The target surface covered by this binder was mostly helical, with a hydrophobic patch of leucine, valine, phenylalanine and methionine and many acidic side chains nearby. It belonged to a YlbF family regulator from Halanaerobium, possibly just one domain of it. The binder was an 85-residue miniprotein that lay against it with its first and third helices.

Target sequence: MTKVIKKAEKLGDALVDSEQFQEMVQAENTLDADKEASKLVEKVERLQHQIDADRANDELKKEMAELQKKIWSTPKTKQYLQKQQKFSKLMKKVNDVLMNAMQPDHAQSGHDHSGHGHAHNHDHGDHGCCSGGGGCC

Starting binder: SEKEELFSRYRSAMQAAYRQARRRFRREGFPAGLAEIEEALELRGRFMRLLAEVATPKELASAALTDYLSWLAVIKSSRREAEAQ

All the structures and outcomes here were computational predictions, and none was measured. Each trial changed binder residues in the best design so far, called the template, and was compared with it. The contact partners named are always the target's.

## Trial 1: positions 72 and 80

On the third helix, Leu72 went to Met and Arg80 to Trp. The leucine had rested on the target's Gly12, while the arginine had formed salt bridges with Asp13 and Asp17 and lain against Val16.

The variant ranked worse. Met72 still met Gly12, but Trp80 found no steady partner. Giving up a positive charge beside two aspartates was the likely cost, though neither change was tested alone.

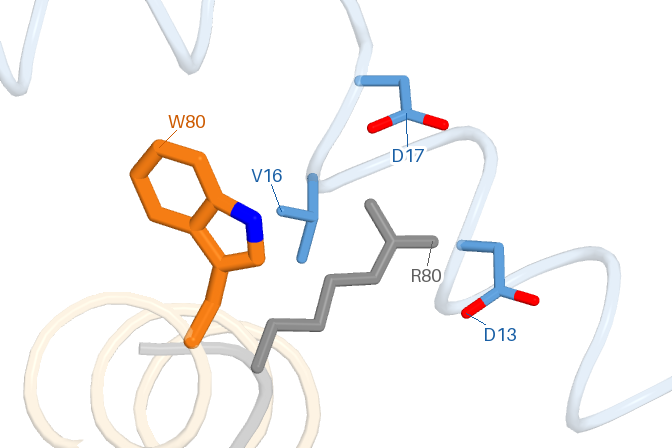
Arg80 to Trp, with the old side chain in gray, the new one in orange, and the target's Asp13, Val16 and Asp17 in blue. Here and below, any dashes link polar atoms that lie close in one sampled model; some don't hold up in repeat predictions, and the text doesn't count them.

## Trial 2: positions 23, 58, 69 and 77

This trial combined Arg23 to Glu, Lys58 to Met, Leu69 to His and Ser77 to Leu. Arg23 had paired with the target's Asp32 and Glu42, and Lys58 had grazed Met99. Leu69 had sat against Met91 and Leu98, and Ser77 against Val16 and Phe21.

It ranked far worse, and could not be placed reliably on the target. An acid facing acids, or a polar histidine among hydrophobic groups, could each have contributed.

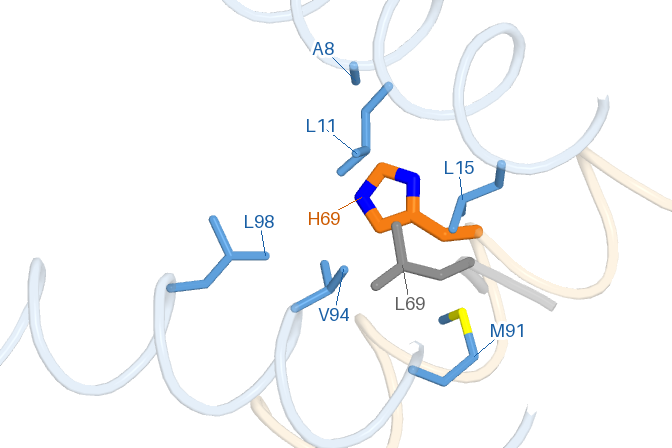
Leu69 to His, near the target's Met91, Val94 and Leu98.

## Trial 3: position 76

Next came Lys76 to Thr, on the third helix. The lysine had lain across the target's Gly12, Asp13 and Val16, making a salt bridge with the aspartate.

This design ranked better and became the template. Thr76 gave up the bridge but kept Gly12 and Val16, while the binder's Leu72 gained Leu11 and its Ala73 gained Leu15. The shorter side chain probably let the helix settle into the hydrophobic patch.

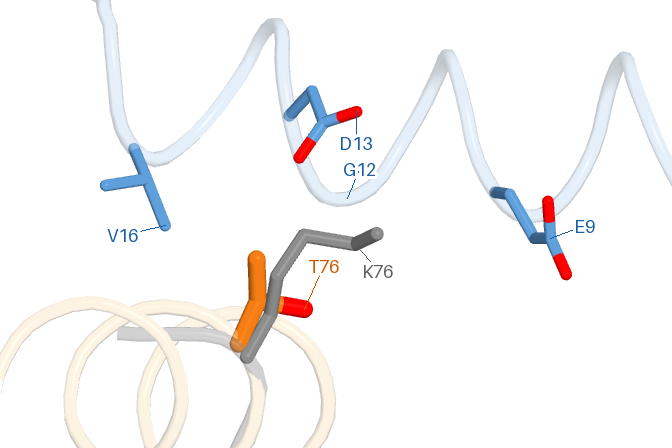
Lys76 to Thr, beside the target's Gly12, Asp13 and Val16.

## Trial 4: positions 7, 9, 59 and 72

The changes were Phe7 to Leu, Arg9 to Ile, Glu59 to His and Leu72 to Ser. Phe7 and Glu59 had no steady partners. Arg9 had bridged to the target's Asp52, close to the like-charged Arg55, and Leu72 had covered Leu11 and Gly12.

The result ranked far worse, with no dependable binding arrangement. Removing a salt bridge and a hydrophobic contact together may have been too much.

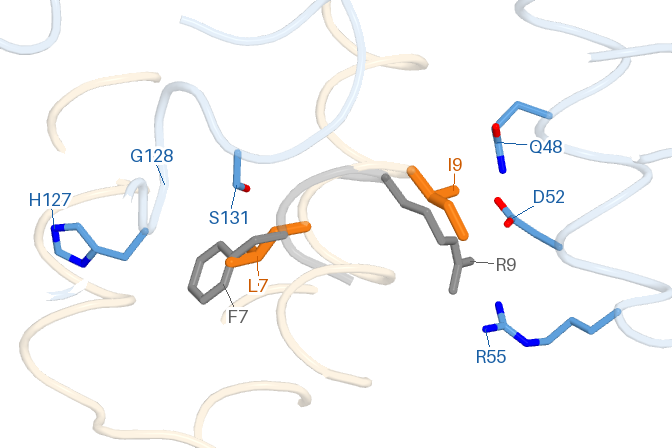
Arg9 to Ile and Phe7 to Leu, laid onto the template's pose, with the target's Gln48, Asp52 and Arg55.

## Trial 5: positions 20 and 65

Gln20 to Arg was paired with Leu65 to Gly. The glutamine, on the first helix, had no steady contact; the leucine, on the third, had leaned on the target's Asn95, Leu98 and Met99.

The pair ranked better and was carried forward. Arg20 only brushed Glu45, and Gly65 only brushed Asn95. The binder shifted, losing hydrogen bonds to Asn95 but bringing its Thr66 onto Met91 and Leu69 onto Asn95, while Gln15 gained a hydrogen bond to Ser88. Less bulk may have allowed a better fit, although extra positive charge near an acid could also have helped.

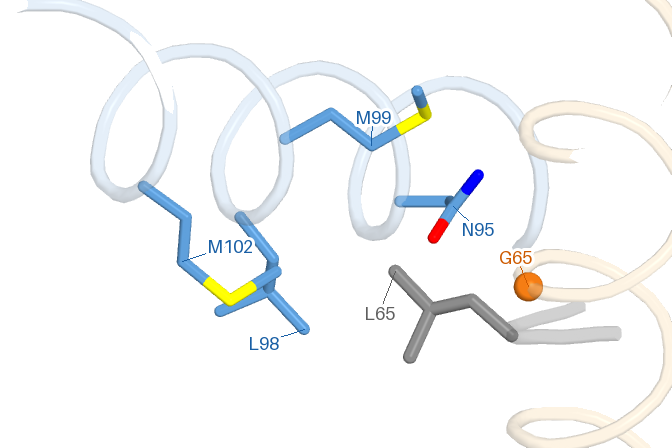
Leu65 to Gly, opposite the target's Asn95, Leu98 and Met99.

## Trial 6: positions 2, 9, 15 and 73

Here Glu2 went to Ile, Arg9 to Glu, Gln15 to Met and Ala73 to Lys. Glu2 had no steady partner. Arg9 had met the target's Gln48 and Asp52, Gln15 had hydrogen-bonded to Gln84 and Ser88, and Ala73 had nestled against Leu15, Phe21 and Phe87.

This combination ranked far worse, and its position on the target was uncertain. Plausible culprits were the long, charged lysine in a hydrophobic site and the glutamate facing Asp52.

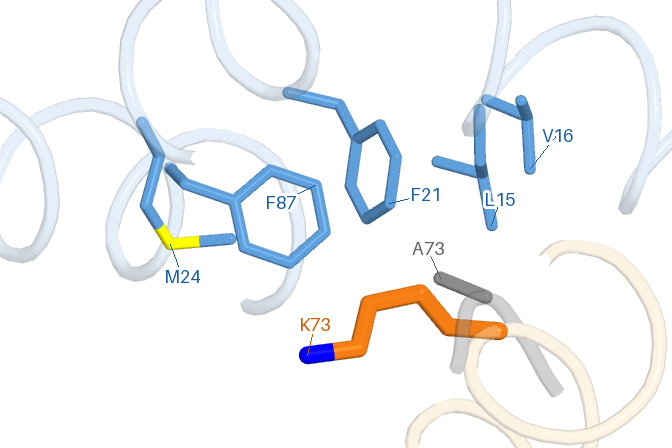
Ala73 to Lys, among the target's Leu15, Phe21 and Phe87.

## Trial 7: positions 18 and 22

On the first helix, Tyr18 went to Lys and Arg22 to Tyr. Tyr18 had made no steady contact, whereas Arg22 had formed a salt bridge with the target's Glu28.

The design ranked far worse. Lys18 found no partner, Tyr22 lay against Val25, and the binder moved. The lost charge pair was the natural suspect, though the two changes were not separated here.

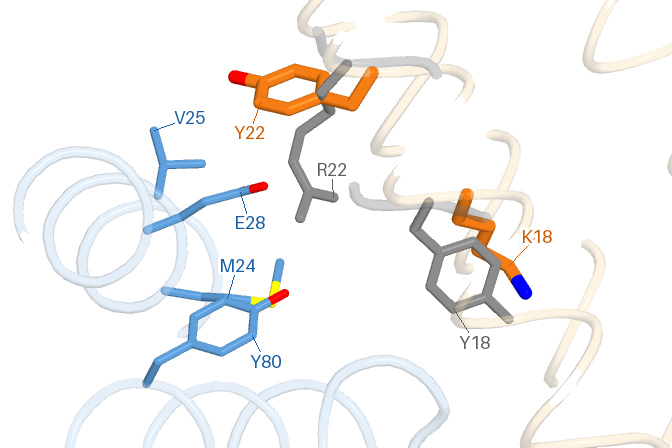
Arg22 to Tyr and Tyr18 to Lys, with the target's Val25, Glu28 and Tyr80.

## Trial 8: positions 15 and 71

Gln15 to Val came with Trp71 to Phe. The glutamine had hydrogen-bonded to the target's Gln84 and Ser88; the tryptophan had no steady contact.

Together they ranked worse. Val15 still touched Gln84, but its side chain could not hydrogen-bond, and Phe71 stayed off the interface. The binder shifted, and its Leu69 left Leu98. Either the lost bonds or altered packing within the binder might have been responsible.

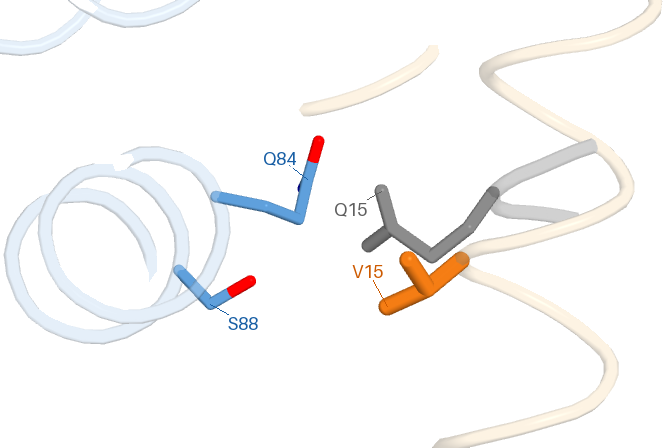
Gln15 to Val, facing the target's Gln84 and Ser88.

## Trial 9: positions 11, 15, 18 and 72

This trial brought together Arg11 to Glu, Gln15 to Val, Tyr18 to Lys and Leu72 to Phe. Arg11 and Tyr18 had no steady partners, Gln15 had its bonds to the target's Gln84 and Ser88, and Leu72 had touched Leu11, Gly12 and Leu15.

The variant ranked better, so all four changes entered the template. The binder shifted, with Val15 on Gln84, Phe72 on Leu11 and Gly12, and no steady partners for Glu11 or Lys18. A flat ring may have suited the space over the glycine, but no single change could be credited. Evidently Val15 and Lys18 could both be accommodated.

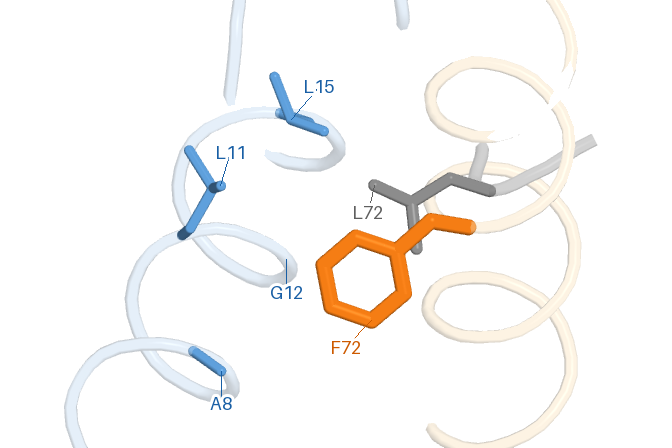
Leu72 to Phe, over the target's Leu11, Gly12 and Leu15.

## Trial 10: position 4

Glu4 to Ser altered a residue early in the first helix that had no steady target contact.

The ranking hardly moved, and the template stayed. Ser4 also lacked a partner, which probably explained the indifference. The binder's Arg23 lost its bridge to Glu42 at no evident cost.

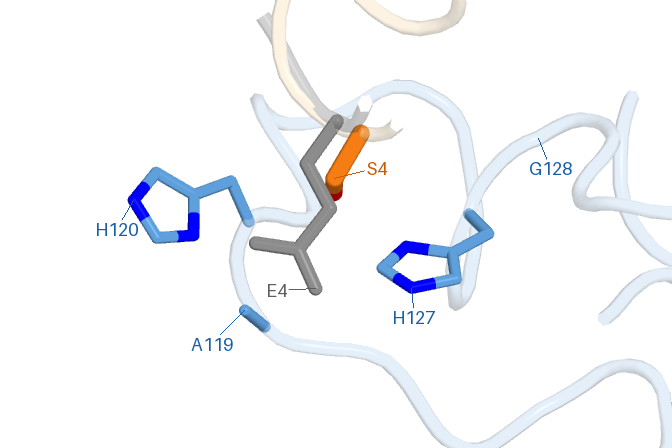
Glu4 to Ser, with the target's His120, His127 and Gly128.

## Trial 11: position 65

Gly65 to Arg put a long side chain where the glycine had just skimmed the target's Asn95.

It ranked worse. Arg65 hydrogen-bonded to Asn95 and reached Met99, but the binder's Ser62 lost its backbone hydrogen bond to Asn95, and Thr66 left Lys92. The added bulk seemed to disturb its neighbors more than its own contacts repaid.

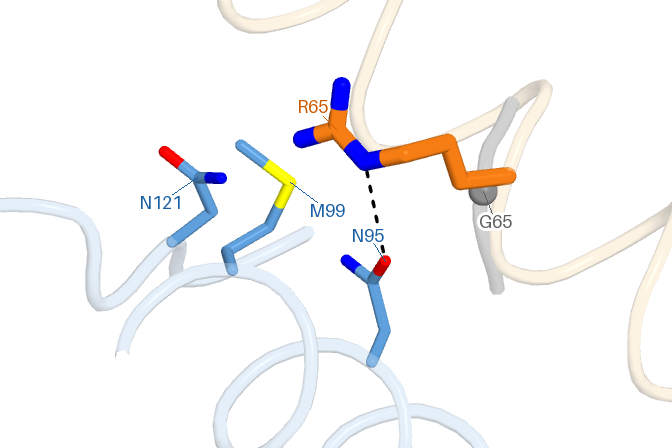
Gly65 to Arg, beside the target's Asn95 and Met99.

## Trial 12: positions 4, 11, 16 and 23

The first helix received Glu4 to Leu, Glu11 to Asp, Ala16 to Val and Arg23 to Gln. Neither glutamate had a steady partner; Ala16 had rested on the target's Glu45, and Arg23 had paired with Glu42.

This design ranked about level and was not kept. The binder shifted: Leu4 met His127, Asp11 met Cys130 and Ser131, Val16 stayed on Glu45, and Gln23 grazed Asp32. The new contacts lay on the target's probably flexible tail, so they may have added little, or merely offset the lost bridge.

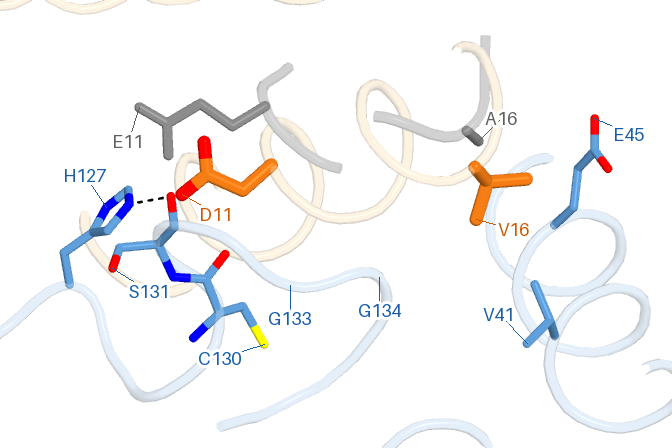
Glu11 to Asp and Ala16 to Val, with the target's Glu45, Cys130 and Ser131.

## Trial 13: positions 4 and 73

Glu4 to Ile accompanied Ala73 to Leu. The glutamate had no steady contact, and the alanine had fitted against the target's Leu15 and Phe21.

The pair ranked far worse. Ile4 only skimmed His127. Leu73 added Val16 and Phe87, but the binder shifted, its Phe72 losing Leu11 and Gly12 and its Leu69 losing Val94. Since position 4 had tolerated other changes, the leucine was the likelier cause, perhaps wedging the helix away.

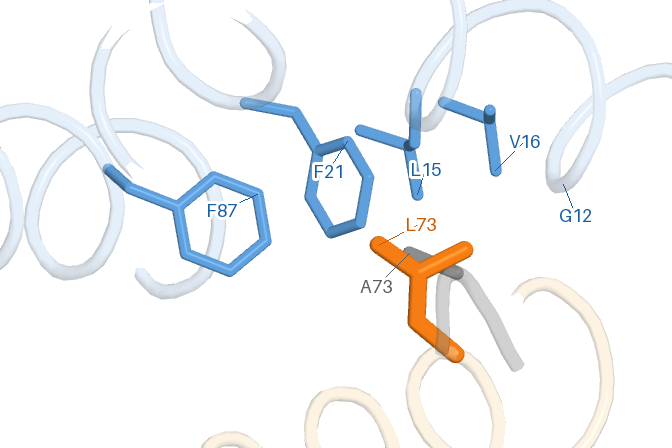
Ala73 to Leu, against the target's Leu15, Val16, Phe21 and Phe87.

## Trial 14: position 22

Arg22 to Tyr was now tried alone. The arginine had lain against the target's Glu28 and formed a salt bridge with it.

By itself, this change ranked far worse. Tyr22 again settled on Val25. The binder's Arg19 picked up a bridge to Glu28, and Arg23 swapped Glu42 for Asp32, but this did not compensate. The charge pair apparently needed to come from position 22.

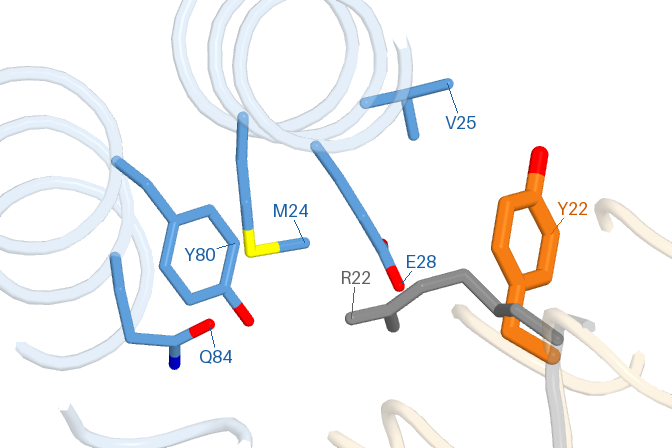
Arg22 to Tyr, near the target's Met24, Val25 and Glu28.

## Trial 15: positions 8 and 65

Ser8 went to Arg and Gly65 to Leu. The serine had lightly touched the target's Cys130 and Ser131, and the glycine had done the same with Asn95.

The variant ranked worse. Arg8 grazed His122, Leu65 regained Asn95, Leu98 and Met99, and the shifted binder made new salt bridges to Lys92 and Asp32. Those gains did not explain the decline, but it fitted the earlier hints that position 65 preferred little bulk.

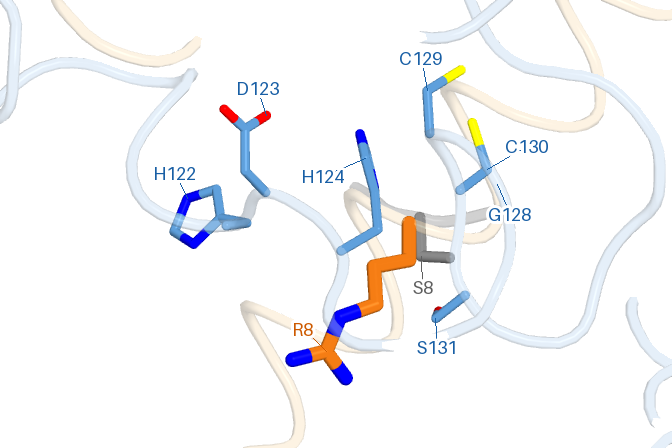
Ser8 to Arg, with the target's His122, Cys130 and Ser131.

## Trial 16: positions 22 and 59

Arg22 to Asn was combined with Glu59 to Lys. Arg22 had its salt bridge to the target's Glu28, and Glu59 had no steady partner.

These changes ranked far worse. Asn22 hydrogen-bonded to Glu28, and Lys59 brushed Asp123. The binder moved toward Met64 and Gln68, its Arg9 losing Asp52 and its Ala16 losing Glu45. A short, neutral amide seemed a poor substitute for arginine, though Lys59 may have contributed.

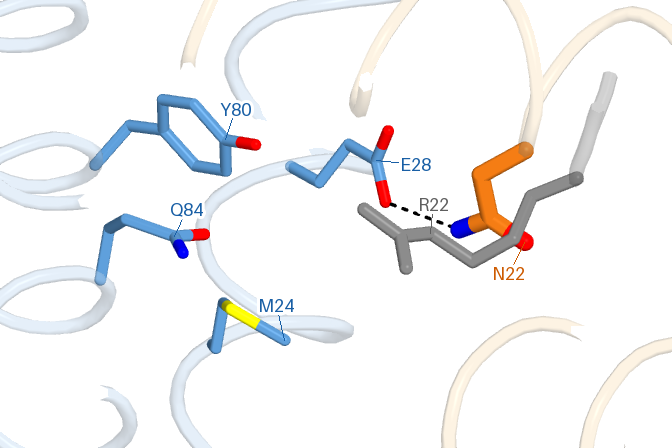
Arg22 to Asn, facing the target's Met24, Glu28 and Tyr80.

## Trial 17: position 5

Glu5 to Asp shortened a first-helix side chain that had no steady target contact.

The design ranked much like the template, which remained. Asp5 found no partner either, so with the charge preserved there was probably little for the target to sense.

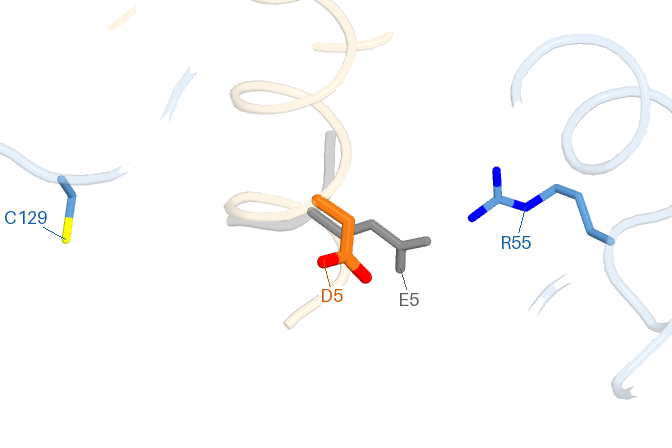
Glu5 to Asp, with the target's Arg55 and Cys129.

## Trial 18: position 11

Glu11 to Ile replaced an acid that had no steady partner with a hydrophobic residue.

It ranked neither better nor worse to any real degree, and was not adopted. Ile11 merely grazed the target's Cys129, suggesting that this position contributed little.

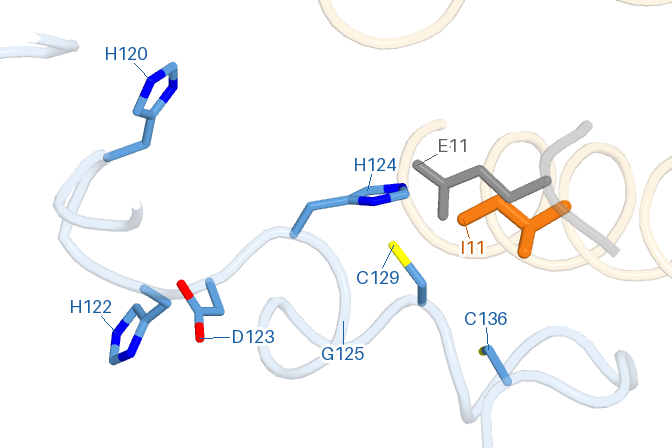
Glu11 to Ile, with the target's His122, Asp123 and Cys129.

## What the predictions favor

The best design came from trial 9 and ranked far better than the start, with a confidently predicted interface. It carried Arg11 to Glu, Gln15 to Val, Tyr18 to Lys, Gln20 to Arg, Leu65 to Gly, Leu72 to Phe and Lys76 to Thr.

Final binder: SEKEELFSRYESAMVAAKRRARRRFRREGFPAGLAEIEEALELRGRFMRLLAEVATPKELASAAGTDYLSWFAVITSSRREAEAQ

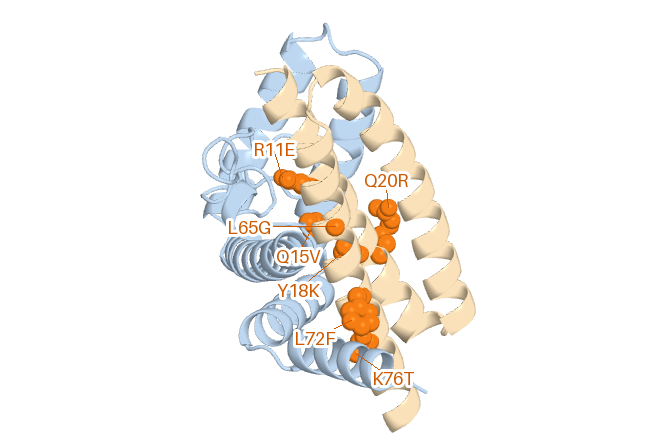
The final complex, with the target in pale blue, the binder in pale orange, and the side chains that differ from the start as orange spheres.

Along the first helix, the predictions favored arginines facing the target's acids. The clearest case was Arg22 opposite Glu28. Arg9 paired with Asp52, Arg19 with Asp32 and Arg23 with Glu42, although the last bridge appeared dispensable. On the third helix, Arg80 similarly met Asp13 and Asp17.

Elsewhere on the third helix, they favored a close fit to the hydrophobic patch. Leu69 lay on the target's Val94 and Leu98, and Phe72 on Leu11 and Gly12. Around them the preferred residues were small: glycine at 65, alanine at 73 and threonine at 76, with Ser77 also against the patch and Ser62 and Thr66 hydrogen-bonding to Asn95. Of the retained changes, only Thr76 was tested alone.

Contacts with the target's tail brought no clear predicted gain, and binder positions 4, 5 and 11 looked tolerant. The things to avoid were removing the charge at 22, adding bulk at 65 or 73, and, more tentatively, placing acids opposite the target's acids or polar groups at 69 and 72.